Substitutions in an antibody Fv against RsfS

The target is the ribosomal silencing factor RsfS from Clostridia: MTPEQTLEAIVRAADSKKARDITAIRVFEQTTLTDYFVVMTGTSTTHIRALSEEIELKLKREHEVVPHHIEGITSNWILMDYTSVVVHIFLEEARELYAIERLWSDAQKVDVEPYLVKKEEEAK

The starting Fv has a heavy chain (HC) and a light chain (LC), each numbered sequentially: VH: EVQLVQSGAEVKKPGASVKVSCKASGYTSTLSLFHWVRQAPGQGLEWIGGILTYYGYTFYRRKFQGRVTMTADTSTSTVYMELSSLRSEDTAVYYCARDPDGEFGFAYWGQGTLVTVSS VL: DVQVTQSPSSLSASVGDRVTITCRSSESIRGSSGINFLSWYLHKPGKAPQLLIYEASNLESGVPDRFSGSGSGTDFTLTISSLQPEDFATYYCQQLTPLQWTFGQGTKVEIK

Folding the sequences together gives this model.
Amino acid sequence: MTPEQTLEAIVRAADSKKARDITAIRVFEQTTLTDYFVVMTGTSTTHIRALSEEIELKLKREHEVVPHHIEGITSNWILMDYTSVVVHIFLEEARELYAIERLWSDAQKVDVEPYLVKKEEEAK
Amino acid sequence: EVQLVQSGAEVKKPGASVKVSCKASGYTSTLSLFHWVRQAPGQGLEWIGGILTYYGYTFYRRKFQGRVTMTADTSTSTVYMELSSLRSEDTAVYYCARDPDGEFGFAYWGQGTLVTVSS
Amino acid sequence: DVQVTQSPSSLSASVGDRVTITCRSSESIRGSSGINFLSWYLHKPGKAPQLLIYEASNLESGVPDRFSGSGSGTDFTLTISSLQPEDFATYYCQQLTPLQWTFGQGTKVEIK
């Protein structure tokens, strides 16, 4: 898969599991570590774990892609390394304080809206 | 159970560089978050920055940007902080520190490394 | 930049005294989640700092319960209910805002 296809699959999986505030950042010009960062917020430690599991499951089942590494940096922060895309899943307080997005403020943000599922299908 | 052991004291001249090491034990070295803090004589504690060792991702306090470099050697579970263009104001005890439990407070510290910058 | 000021800068006290140290930030450090990102540390010469309190009021594991923290927003207090001989030290607050993790200037507590 291309980095962009991997990014799309990750965002779609995360959105389907109700990740909040999904931000994608193109960092190819700023670092050699990866092409994209994807940053998202879960509502609890259980939820950030469920997000990680859903991303892993969907990428493996639908695309036969597995991560190079998954790490719980702290109880509030999960990293998933898909080589061309690195995923950061935070609780709000950890996302706020570590401010990983600010270190890439000069990088181009990717419009993820096309990958998001419309959320009007709740009760009724 | 986490021990942080730092390298020994250093004496440097102004304009030189110093590289301080911090070796972690009781930890698997593929991913970890380390911070560096210093204290100059008669001064308070000062946070310098941190490193996520997995891919060498670094974040530095703006004051130190351009003079500090943090690196890691995962094979030896060791992180490094190098400070360049030393001045007498950089004389301090330098600590590595960690917050592995996500408390937003440094629960684990190295023993400190005295760096003396004198003409 | 967020400034953090401790008061007093030093004090002298006897064993058994109640000691109160304040920490004031120039801006609110209450995060969007409602958490007050402030820690308290004890530091003795020749030793590493020791975390006492995190998130303004939570006691770190292994820290005696004579230590307590309180406050929110801009004003925070560390209290030692009954000073012990081992509590002679310099105390620091630390505020955490994004990429600006600032310590106060310290409060030296001297045993009479």

All structures and binding effects described here are computed predictions, not measurements.

Is predicted binding better after HC Y54->Q + LC T97->I, or not? It's worse. HC Y54 rests against target D81 and hydrogen-bonds to it, while glutamine finds no steady partner. Neighbouring HC Y55 loses its hydrogen bond to target H88, and LC I97 gives up a faint contact with target L97. The lost bonds are a plausible cause.

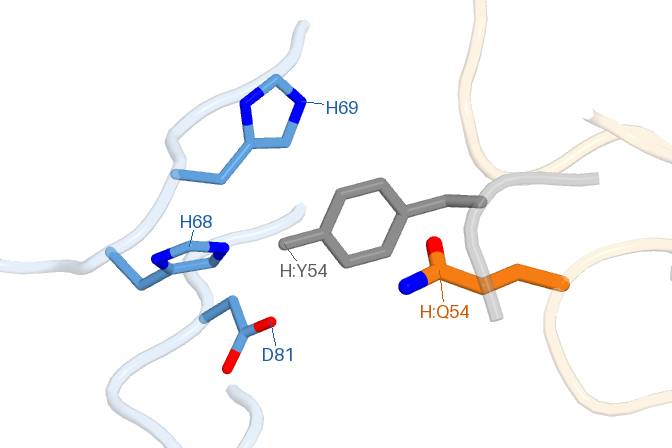
HC Y54->Q is shown near target H68, H69 and D81, with the old side chain gray, the new one orange and target residues blue. Here and below, any dashes link polar atoms that lie close in one sampled model; a bond that most other predictions lack is treated as absent in the text.

Where does HC L31->F + LC S33->K belong: stronger binder, weaker binder, or no change? No change is predicted. HC L31 only grazes target I73, whereas phenylalanine lies against H69, E71, I73 and L79. The LC lysine reaches target E92. The contacts don't explain why this extra packing brings no benefit.

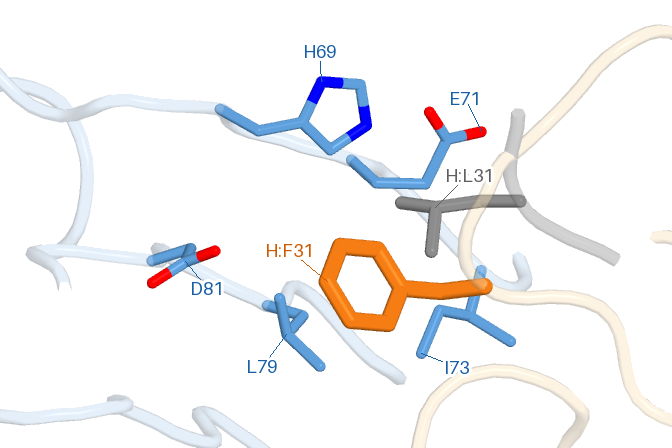
HC L31->F is shown with target H69, E71, I73 and L79.

Does HC L31->F + HC D101->S + LC F37->Y leave binding intact? No, it impairs predicted binding. HC F31 meets target L79, and the other two positions keep their partners. However, the pose shifts, separating HC F104 from target E93 and breaking the backbone hydrogen bond from LC S32 to target E96.

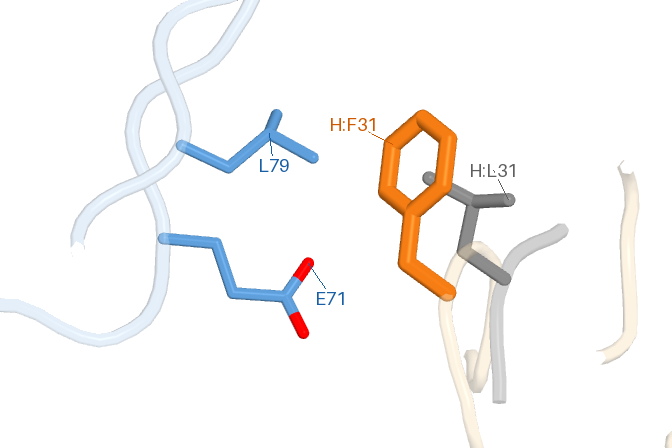
HC L31->F is shown with target E71 and L79, the old binder laid onto the new pose.

Would LC G31->R + LC S32->N + LC P98->F be a gain or a loss for binding? A predicted loss. Arginine settles against target E96, asparagine keeps the backbone hydrogen bond to it, and phenylalanine trades proline's light contacts for packing against target R102. These contacts don't account for the loss, though replacing glycine and proline may disturb the loops' shapes.

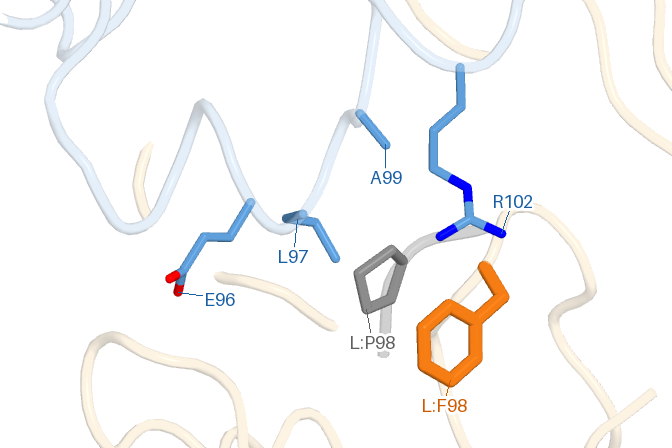
LC P98->F is shown with target E96, L97, A99 and R102.

Does HC Y54->F + HC Y57->V + LC G31->E compromise binding? Yes, modelled binding is compromised. Lacking a hydroxyl, HC F54 loses the bond to target D81 and meets L33 instead. The short valine leaves target I100 and L103 for Y98. The glutamate finds no steady partner, perhaps repelled by target E96, and the whole pose shifts.

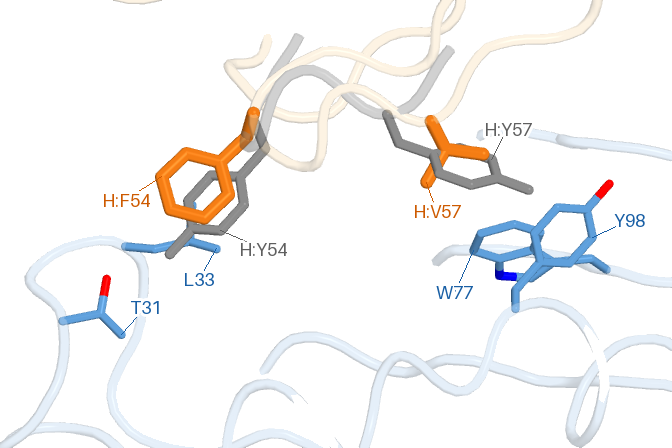
HC Y54->F + HC Y57->V is shown with target L33, W77 and Y98, the old binder laid onto the new pose.

Is HC Y54->P + HC F59->L + HC P100->N a better binder, a worse binder, or equivalent? A worse binder, by prediction. Proline cannot make tyrosine's bond to target D81, and HC Y55 again loses its bond to target H88. The other two positions have little or no contact before or after. All three variants replacing HC Y54 fare worse, though none isolates it, and the starting design remains the current lead.

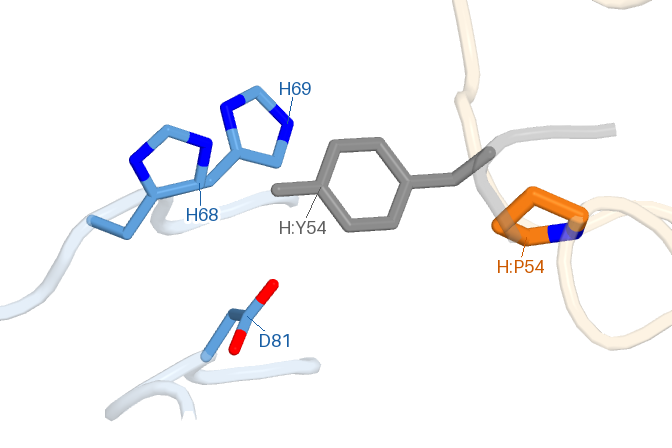
HC Y54->P is shown with target H68, H69 and D81.

Is predicted binding better after HC L52->F + LC L99->F, or not? Better, yes. HC position 52 moves from target I73 to W77 and I100. LC position 99, previously skimming the surface, now presses against target A99, R102 and L103. The larger rings probably fill this mostly hydrophobic surface better than leucine does, and both are carried into the current lead.

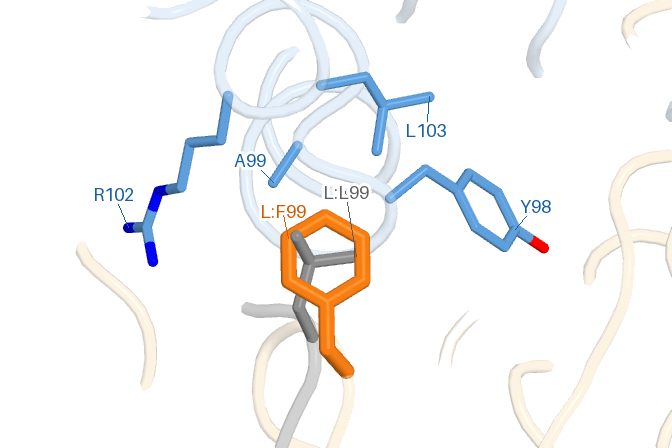
LC L99->F is shown with target Y98, A99, R102 and L103.

Which bin fits HC Y55->F + HC Y57->R + HC F106->L: stronger binder, weaker binder, or no change? Stronger binder, the prediction says. HC F55 gives up target L33 and the hydrogen bond to H88, but keeps packing against F37, H88 and W104 and adds W77, I100 and L103. Such a nonpolar pocket may suit a ring without a hydroxyl. HC R57 retains contact with target L103, adds a hydrogen bond to its backbone and reaches W104. HC position 106 has no steady target contact either way. All three substitutions join the current lead, with the credit unresolved.

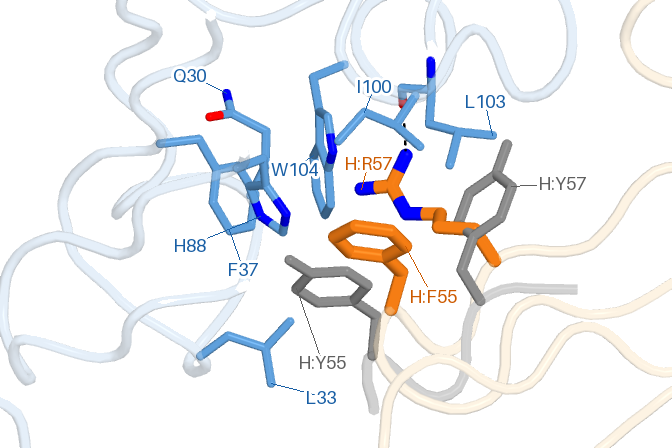
HC Y55->F + HC Y57->R is shown with target F37, H88, I100, L103 and W104.

Does HC L33->V + LC L96->M + LC W101->Y leave binding intact? Yes, predicted binding is essentially untouched. The shorter valine nearly lets go of target Y98, but both LC replacements still cover target L97. New contacts elsewhere, including a backbone hydrogen bond from LC S33 to target E96, may compensate. The current lead stays.

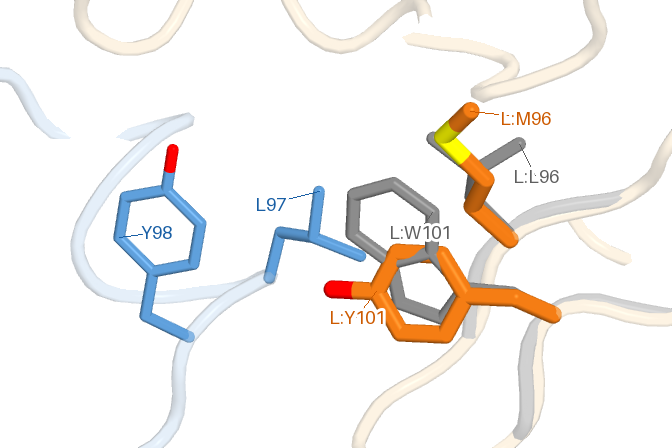
LC L96->M + LC W101->Y is shown with target L97 and Y98.

Would HC F52->S + HC R57->N + HC G102->F be a gain or a loss? A large loss in computed binding. Serine keeps target Y98 but loses W77 and L103, while asparagine loses target W104 and the bond to the L103 backbone. HC F102 gains contacts with target N76 and Y98, yet the pose shifts, HC D99 loses its bond to target Y98, and HC F104 leaves target E93 and L97. Removing bulk in one loop and adding it in another may spoil the fit.

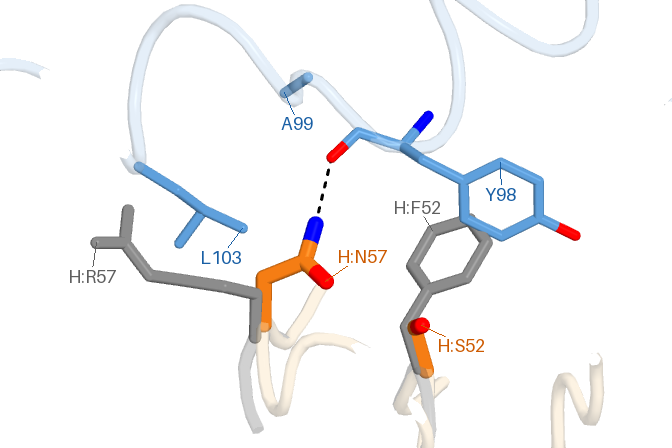
HC F52->S + HC R57->N is shown with target Y98, A99 and L103, the old binder laid onto the new pose.

Does HC F55->R + LC F37->Y compromise binding? Yes, predicted binding is severely compromised. Arginine abandons the pocket that HC F55 fills and touches only target L33, probably because a charge is costly to bury there. LC Y37 exchanges packing against target E93 and L97 for hydrogen bonds to E96 and the E93 backbone.

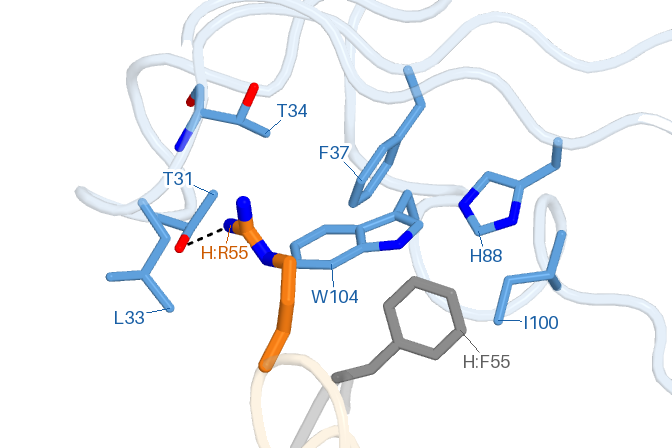
HC F55->R is shown with target L33, F37, H88, I100 and W104.

How does HC F55->Y + HC R57->D + LC L96->Q rate: better binder, worse binder, or equivalent? A far worse binder, as modelled. The restored tyrosine lies against target L33, F37 and V86, missing most of the pocket. Aspartate still touches target L103, but loses W104 and cannot donate arginine's hydrogen bond. The polar glutamine hardly reaches target L97. HC Y54 regains its bond to target D81, evidently without making up the difference.

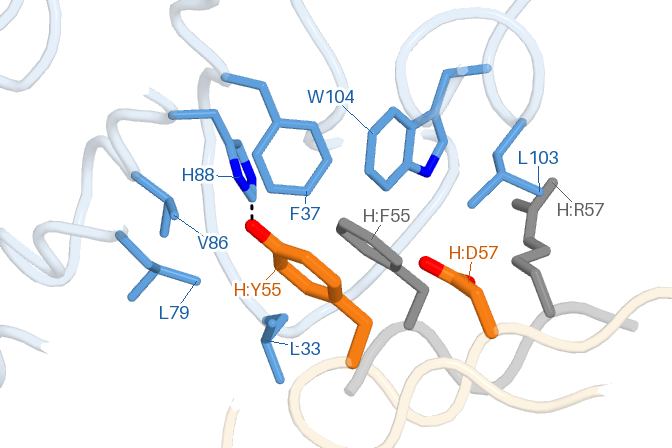
HC F55->Y + HC R57->D is shown with target L33, F37, V86, L103 and W104.

Is predicted binding better after LC I35->V + LC W101->Y, or not? Not better; unchanged. Valine still meets target E93 and tyrosine still meets target L97, suggesting that somewhat smaller side chains of similar character suffice at both positions.

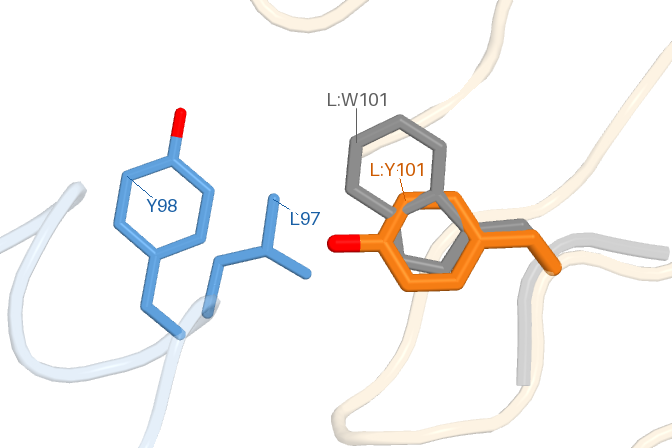
LC W101->Y is shown with target L97 and Y98.

Where does HC D99->E + HC E103->Q fall: stronger binder, weaker binder, or no change? No change is expected. The longer acid at HC 99 preserves the hydrogen bond to target Y98. HC 103 stays peripheral, brushing target N76 with or without its charge.

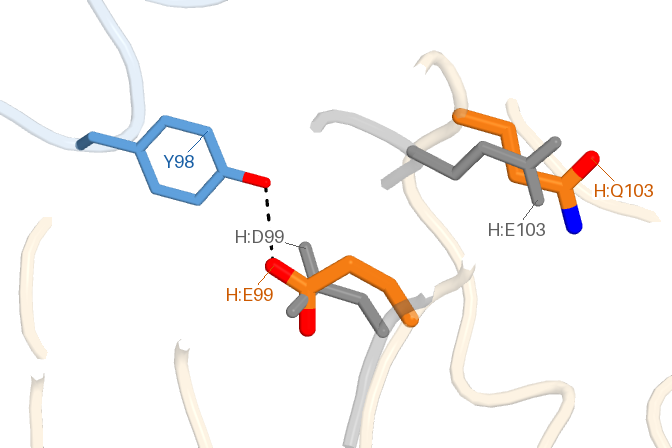
HC D99->E + HC E103->Q is shown with target Y98.

Does HC F55->V + LC F37->Y leave binding intact? No, it impairs modelled binding. Valine retains only target W104 from the pocket, while LC Y37 again bonds to target E96 and the E93 backbone. The loss is milder than with arginine at HC 55 and the same LC substitution, suggesting that a small nonpolar group is tolerated better there than a charge.

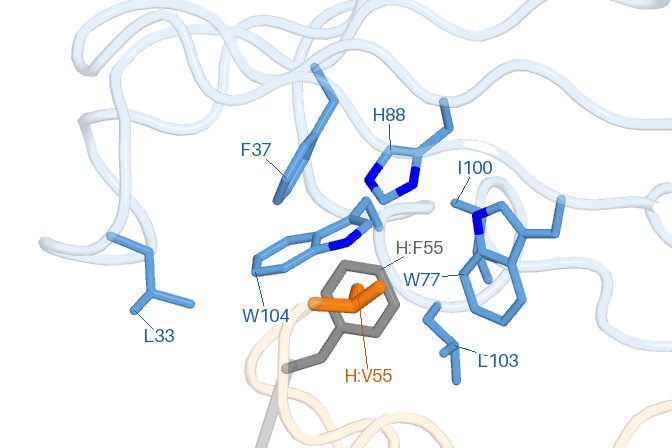
HC F55->V is shown with target F37, W77, H88, I100, L103 and W104.

Would HC D101->S + HC E103->Y be a gain or a loss for predicted binding? Neither one. Serine loosens the contact with target S75, and tyrosine only skims target N76. Neither acidic side chain appears essential.

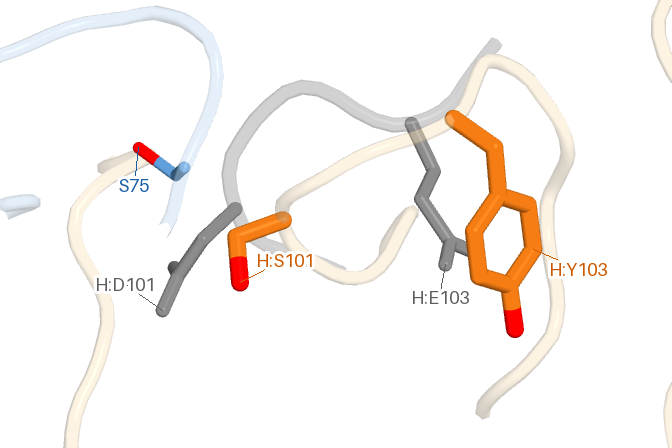
HC D101->S + HC E103->Y is shown with target S75.

The best design overall, predicted to bind far better than the start, carries HC L52->F + HC Y55->F + HC Y57->R + HC F106->L + LC L99->F: VH: EVQLVQSGAEVKKPGASVKVSCKASGYTSTLSLFHWVRQAPGQGLEWIGGIFTYFGRTFYRRKFQGRVTMTADTSTSTVYMELSSLRSEDTAVYYCARDPDGEFGLAYWGQGTLVTVSS VL: DVQVTQSPSSLSASVGDRVTITCRSSESIRGSSGINFLSWYLHKPGKAPQLLIYEASNLESGVPDRFSGSGSGTDFTLTISSLQPEDFATYYCQQLTPFQWTFGQGTKVEIK

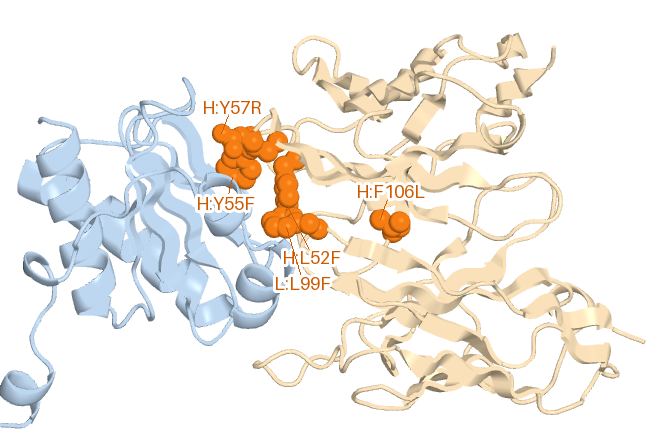
The final complex is shown with the target pale blue, the binder pale orange and the substituted side chains as orange spheres.

For RsfS, the predictions favor aromatic packing around target W77 and the stretch from Y98 to W104. That means phenylalanine at HC 55 to fill the pocket, with further phenylalanines at HC 52 and LC 99. They also favor a long hydrogen-bond donor, arginine, at HC 57 to reach the target L103 backbone. An acid at HC 99 holds target Y98, while HC F104, LC F37 and hydrophobic side chains at LC 96 and LC 101 cover target L97.

Conservative substitutions at LC 35, LC 96 and LC 101 appear tolerated, as does variety at HC 103. The predictions disfavor variants that put a small or charged residue at HC 55, shorten HC 52 or HC 57, replace HC Y54, or add a hydroxyl to LC F37, although each of these comes bundled with other substitutions. Extra contacts alone are no assurance of better predicted binding, especially when the pose shifts and existing ones are lost.